The target is a MarR-family DNA-binding transcriptional regulator from Bauldia litoralis. The site considered here is a largely helical surface that mixes small and aliphatic side chains with acidic and basic ones. An 89-residue minibinder meets it through its first and third helices.

Target sequence: MQRRNASLHLLLHTAHLVEEALRDDFAAIGIQPRQARVLDTLERLGSVTQAEMARAHSVTAASMSTMIDRLADAGLVERRQHPQRRRDHIVSLTARGRDLLGAVDQVWQRCDERIESLIGKRQAKEYFATTRALRDGLGGEAPHRRAAKTAG

Starting binder: GSSSSSSRERRANIAFLAANMARRARRARRGSGDPSLRRRFKRVEKQAERLVRLARSGSDVSGSELWQRFLRLAERFAEVLRERRRARR

In silico complex, binder last:
Amino acid sequence: MQRRNASLHLLLHTAHLVEEALRDDFAAIGIQPRQARVLDTLERLGSVTQAEMARAHSVTAASMSTMIDRLADAGLVERRQHPQRRRDHIVSLTARGRDLLGAVDQVWQRCDERIESLIGKRQAKEYFATTRALRDGLGGEAPHRRAAKTAG
Amino acid sequence: GSSSSSSRERRANIAFLAANMARRARRARRGSGDPSLRRRFKRVEKQAERLVRLARSGSDVSGSELWQRFLRLAERFAEVLRERRRARR
């Protein structure tokens, strides 16, 4: 039986290569790619609980707590105890975090420009639009385990 | 004209971020055996230190200009880091 080259494998490999390439860009401004995504989420949503953040980024609560600790130590975010759930925290950007997002935006823009240089502007636009549609269809703005939530 | 309080805060944030970049560039320089990479990391380090001094000094360079210089320096630093990654392959 001839093995098939699954399209999802290509998608996952491409995502890995893009994140590897971005690692140096974000390192130059002092953060990691996944920290940049957390800052982007806070800019979009304002203040967010750590539990909500962990779900949105499909990581454990412990992993998110560690990441928030590091961001707070760097002065990029601040947190306060949730008024009703004492083991949870509400996280928001500091002024320094908001300023750094300007640099984060430039990194994202440079990544888009590099992709455009590799495959052309027209193909890049189609790729980004198609990828956005796929993300939305997979529930990109909802918890990663939306289907599993129905088990409760 | 005078700067707003948010402009003064931006200068302080630029100084903090540039100081961090200088430290990271110095670490990268000391960890590199390639003389060409070492010179390029040293250039980034020195330019970041200059940004710290300008941001702290009350110079006539605006906070907006300092920010643009920081962004361009960050791009250059990323280029050197990518060159190092390629050389290790």

At the outset, the binder's first helix lies against target R96, D99 and L100 and reaches G30. Its third helix runs from target G102, A103, Q106 and R110 to the stretch between E20 and A28. All structures and outcomes below are computed, so they describe expected binding rather than measurements. Mutations always refer to the binder, and each candidate is compared with the working design, the best obtained up to that point.

A78M is strongly disfavored by the calculation. The alanine, in the third helix, rests against target D25, whereas with methionine the complex cannot be modelled reliably. A long side chain may not fit where the helices approach so closely.

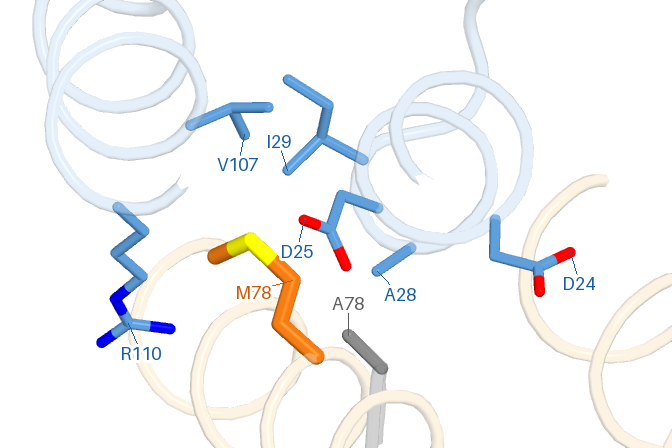
A78M near target D24, D25, A28 and R110, with the old side chain in gray, the new one in orange and target residues in blue. Dashes in these pictures mark polar contacts in a single prediction; the discussion ignores those that don't recur across predictions.

F77W is predicted to diminish binding sharply. The phenylalanine in the third helix covers target A28, and the tryptophan variant yields no dependable binding arrangement. The larger indole is plausibly hard to accommodate there, and the starting sequence remains the working design.

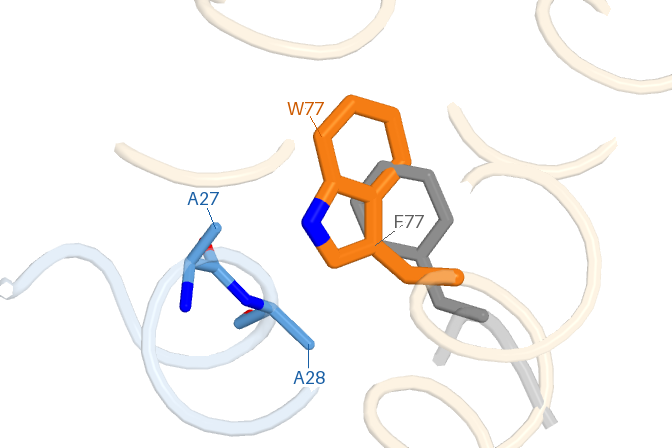
F77W beside target A27 and A28.

W67F ranks better and becomes the working design. The tryptophan in the third helix contacts target D99, G102 and A103; phenylalanine keeps the latter two, while binder N13 gains packing against D99. Glycine and alanine leave a shallow surface, which the smaller ring may cover while leaving more room around the aspartate.

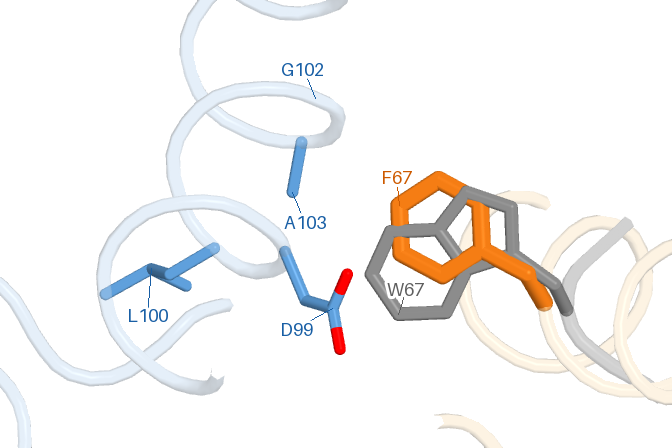
W67F with target D99, L100, G102 and A103.

With E75D, predicted binding is greatly reduced. Both acids at this third-helix position lie against target R110 and form a salt bridge with it, so the contacts do not explain the loss. Aspartate's shorter reach and lower helix propensity are possible causes.

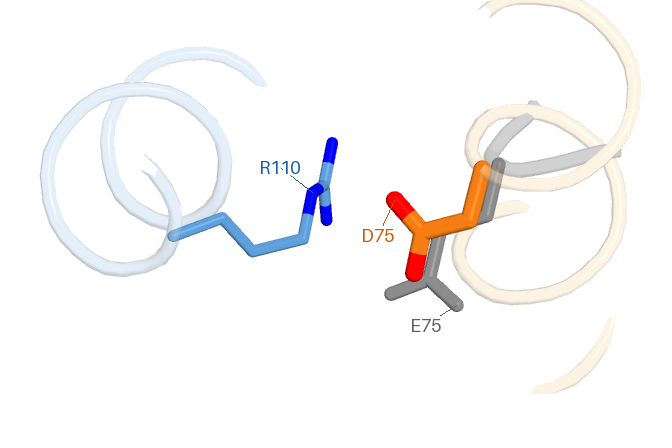
E75D facing target R110.

L17R+F67L is predicted to destabilize the complex severely. Beforehand, binder L17 in the first helix touches target L100, and binder F67 covers target G102 and A103; afterwards, the binder has no credible placement. One mutation brings a charge to a nonpolar contact and the other removes a flat ring, but their effects cannot be separated.

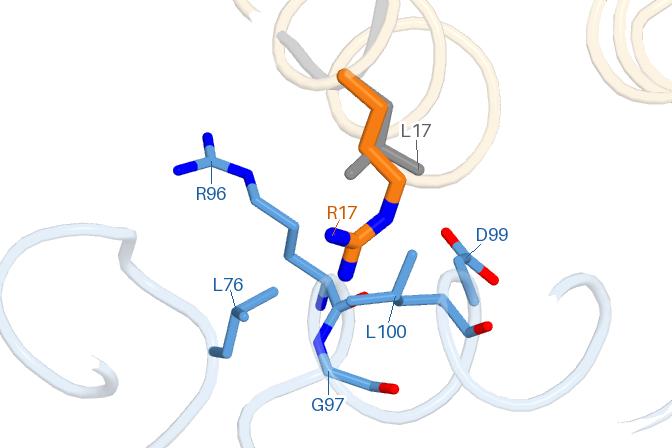
L17R, with the variant laid onto the earlier design's pose, near target L76, R96, D99 and L100.

L81M+R82K, in the third helix, leaves predicted binding essentially unchanged and is not retained. Methionine contacts target D24, A27 and A28 just as leucine does. Lysine preserves the arginine's salt bridge to target D25 and adds packing against D24. Conserving nonpolar bulk and positive charge appears sufficient for this pair.

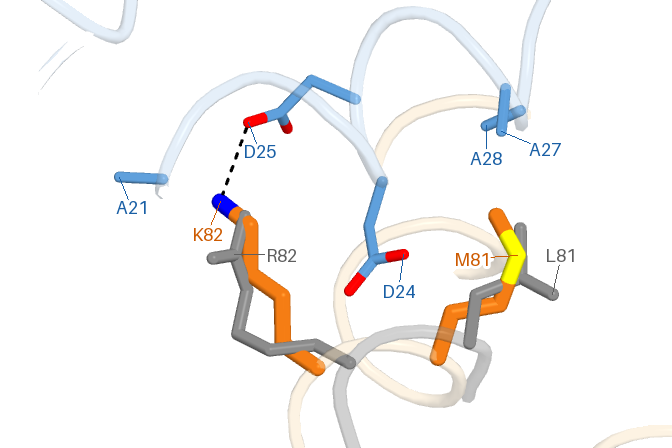
L81M+R82K with target A21, D24, D25, A27 and A28.

L17F is predicted to boost binding and joins W67F in the working design. Where leucine reaches only target L100, phenylalanine also meets R96 and D99. The broader ring probably helps by spanning both the target's leucine and the aliphatic portions of its charged neighbors.

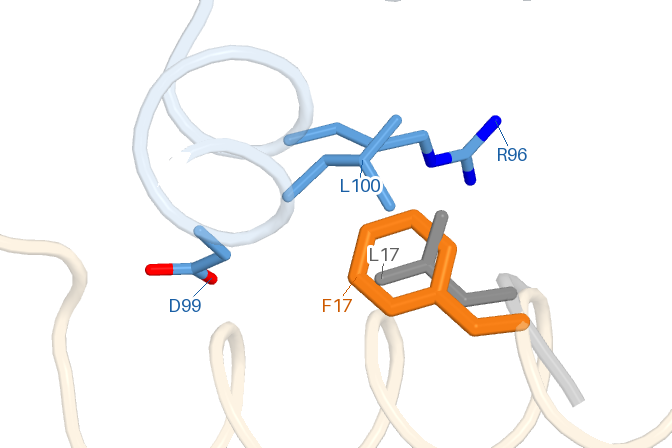
L17F against target R96, D99 and L100.

F16T+F17L ranks far worse. In the first helix, threonine still touches target R96, as F16 does, but the restored leucine contacts only target L100. A salt bridge gained between binder R10 and target D99 does not compensate. Reversing the favorable L17F presumably accounts for some of the decline, and a small, β-branched threonine may add to it by covering less of the arginine.

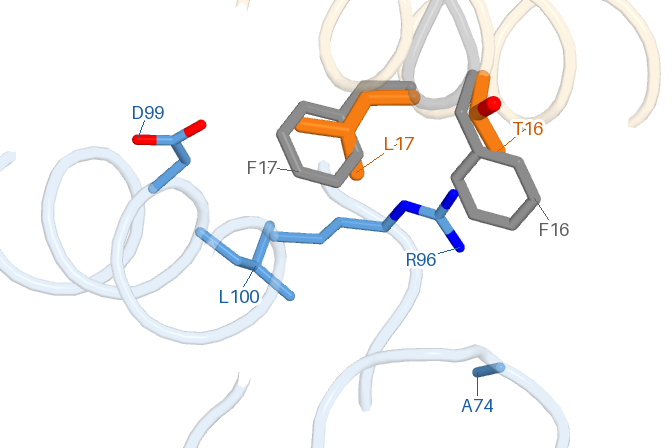
F16T+F17L near target A74, R96, D99 and L100.

Predicted binding falls steeply with F17E. The ring's contacts with target R96, D99 and L100 give way to a complex whose geometry is uncertain. Although glutamate could in principle pair with R96, it would also sit near the acidic D99 and nonpolar L100, which suggests that this spot needs hydrophobic coverage more than a countercharge.

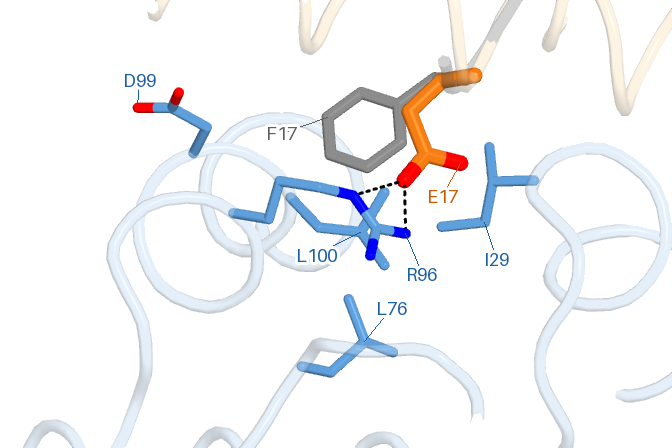
F17E among target I29, L76, R96, D99 and L100.

The calculation is largely indifferent to G31S, which is not adopted. Neither residue at this first-helix position holds a lasting contact with the target. Elsewhere, binder R24 loses a hydrogen bond to the backbone of target A27, apparently at little cost.

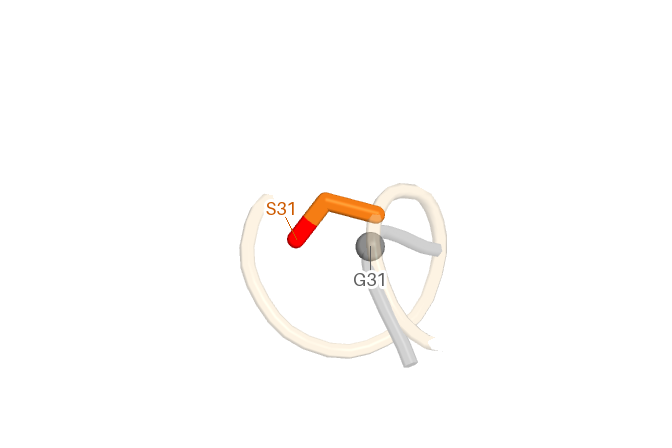
G31S, with no target residue close enough to be drawn.

E9V ranks about level with the working design and is also set aside. Glutamate and valine at this position in the first helix both merely graze target A95 and D99. So peripheral a contact seems to gain little from exchanging a charge for a nonpolar group.

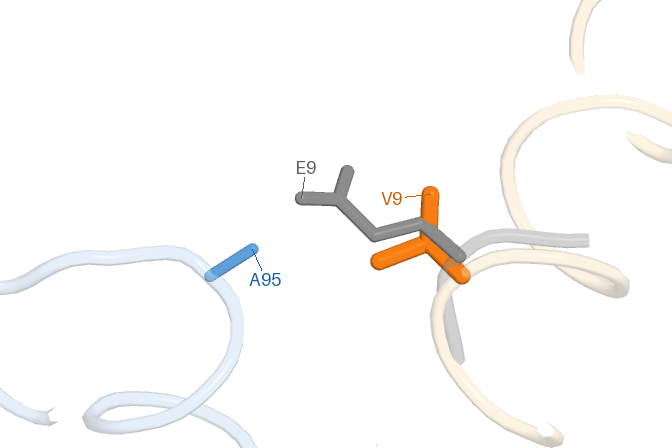
E9V beside target A95.

F70Y makes no appreciable difference to predicted binding, so phenylalanine stays. Either ring, projecting from the third helix, lies against target I29. The added hydroxyl appears to be tolerated without supplying a new interaction.

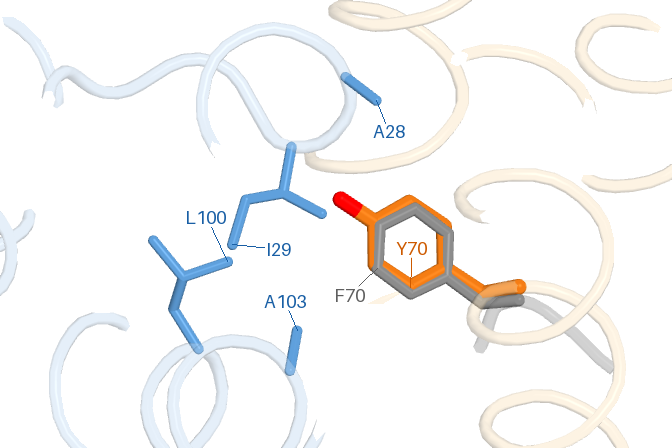
F70Y with target A28, I29, L100 and A103.

E9K+F77W is heavily disfavored. Lysine gives up the glutamate's faint contact with target A95 and D99. Tryptophan still reaches target A28, but binder L81 loses its packing against that residue, and binder R24 loses its contact with target G30. Since F77W alone also fares poorly in the starting design, crowding by the indole is the likelier cause, though a contribution from the lysine is not excluded.

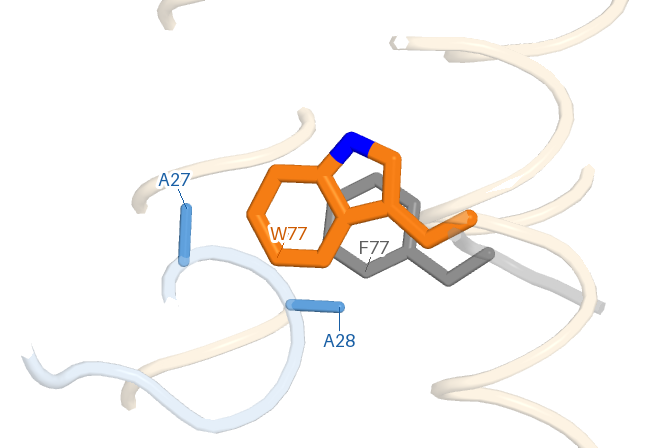
F77W beside target A27 and A28.

F16Y is predicted to diminish binding substantially. Phenylalanine lies against target R96, whereas tyrosine keeps no consistent target contact and the binder shifts position. In contrast to binder position 70, this location may be unable to accommodate a hydroxyl at the ring's tip.

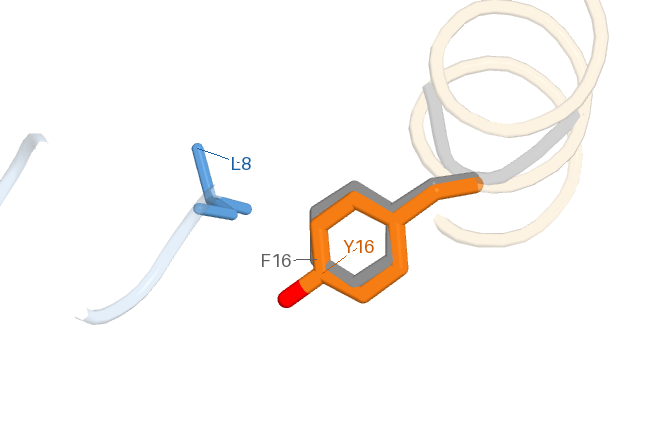
F16Y, with the old binder laid onto the new pose, near target L8.

A78V ranks much worse. Valine contacts target D25 as alanine does, and binder E75 gains a salt bridge to target R110, so the contacts alone offer no explanation. Together with A78M, the result suggests that extra bulk is unwelcome here; valine is also a poorer helix former than alanine.

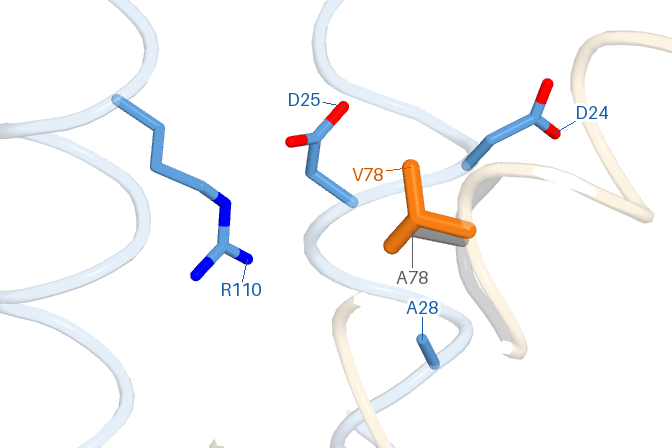
A78V with target D24, D25, A28 and R110.

With R24N+A78G, predicted binding is improved, and both mutations are carried forward. In the first helix, binder R24 hydrogen-bonds to the backbone of target A27 and lies against G30, while asparagine only brushes them. Glycine likewise trades the alanine's packing on target D25 for glancing contact with D24, D25 and A28. Meanwhile, binder R82 gains packing against target A21 and R114, and binder R85 against target E20. The smaller residues may let the end of the third helix settle closer, but neither mutation is tested alone.

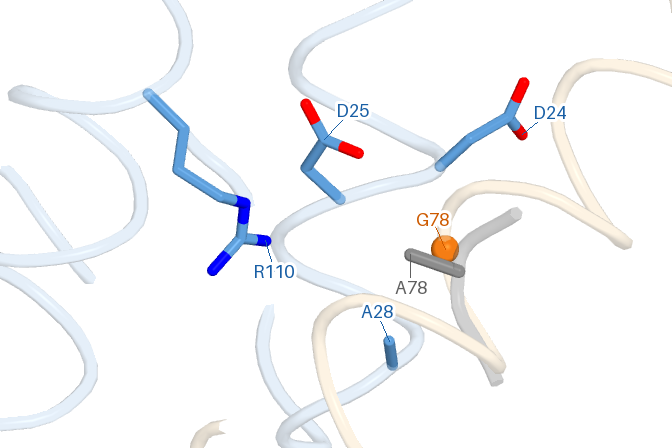
A78G near target D24, D25, A28 and R110.

The best design overall thus carries L17F+R24N+W67F+A78G. It ranks far better than the starting binder, and its interface is predicted with confidence.

Final binder: GSSSSSSRERRANIAFFAANMARNARRARRGSGDPSLRRRFKRVEKQAERLVRLARSGSDVSGSELFQRFLRLAERFGEVLRERRRARR

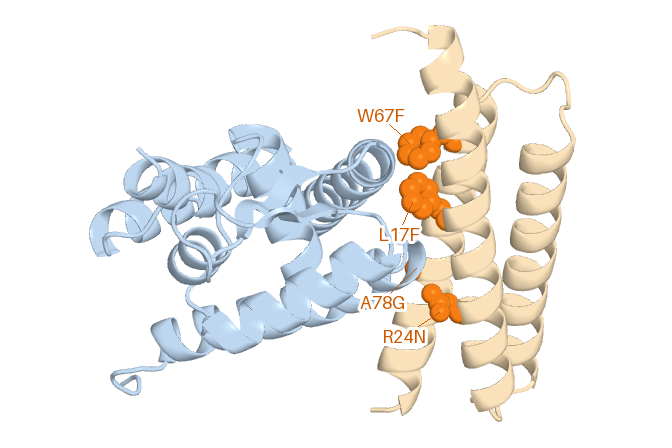
The whole final complex, with the target in pale blue, the binder in pale orange and side chains that differ from the start as orange spheres.

Against this target, the predictions favor phenylalanine rings over the nonpolar parts of the site: binder F16 on target A74 and R96, F17 across R96, D99 and L100, F67 on G102 and A103, and F77 on A28. Binder position 70 accepts phenylalanine or tyrosine against target I29. In the final model, binder L71 and L81 extend this packing, and binder N13 hydrogen-bonds to target R96 and D99, although of these only position 81 is varied.

Around these contacts, the calculation favors glutamate at binder position 75, facing target R110, and very little bulk at position 78, where glycine does best in combination with N24. The final model also pairs binder R82, R85 and R89 with target D25, D24 and E20, respectively, and lysine at 82 is tolerated alongside methionine at 81. Binder positions 9 and 31 offer little leverage in the single mutations examined. The predictions argue against tryptophan at binder positions 67 and 77, tyrosine at 16, glutamate and possibly arginine at 17, aspartate at 75, and side chains larger than alanine at 78.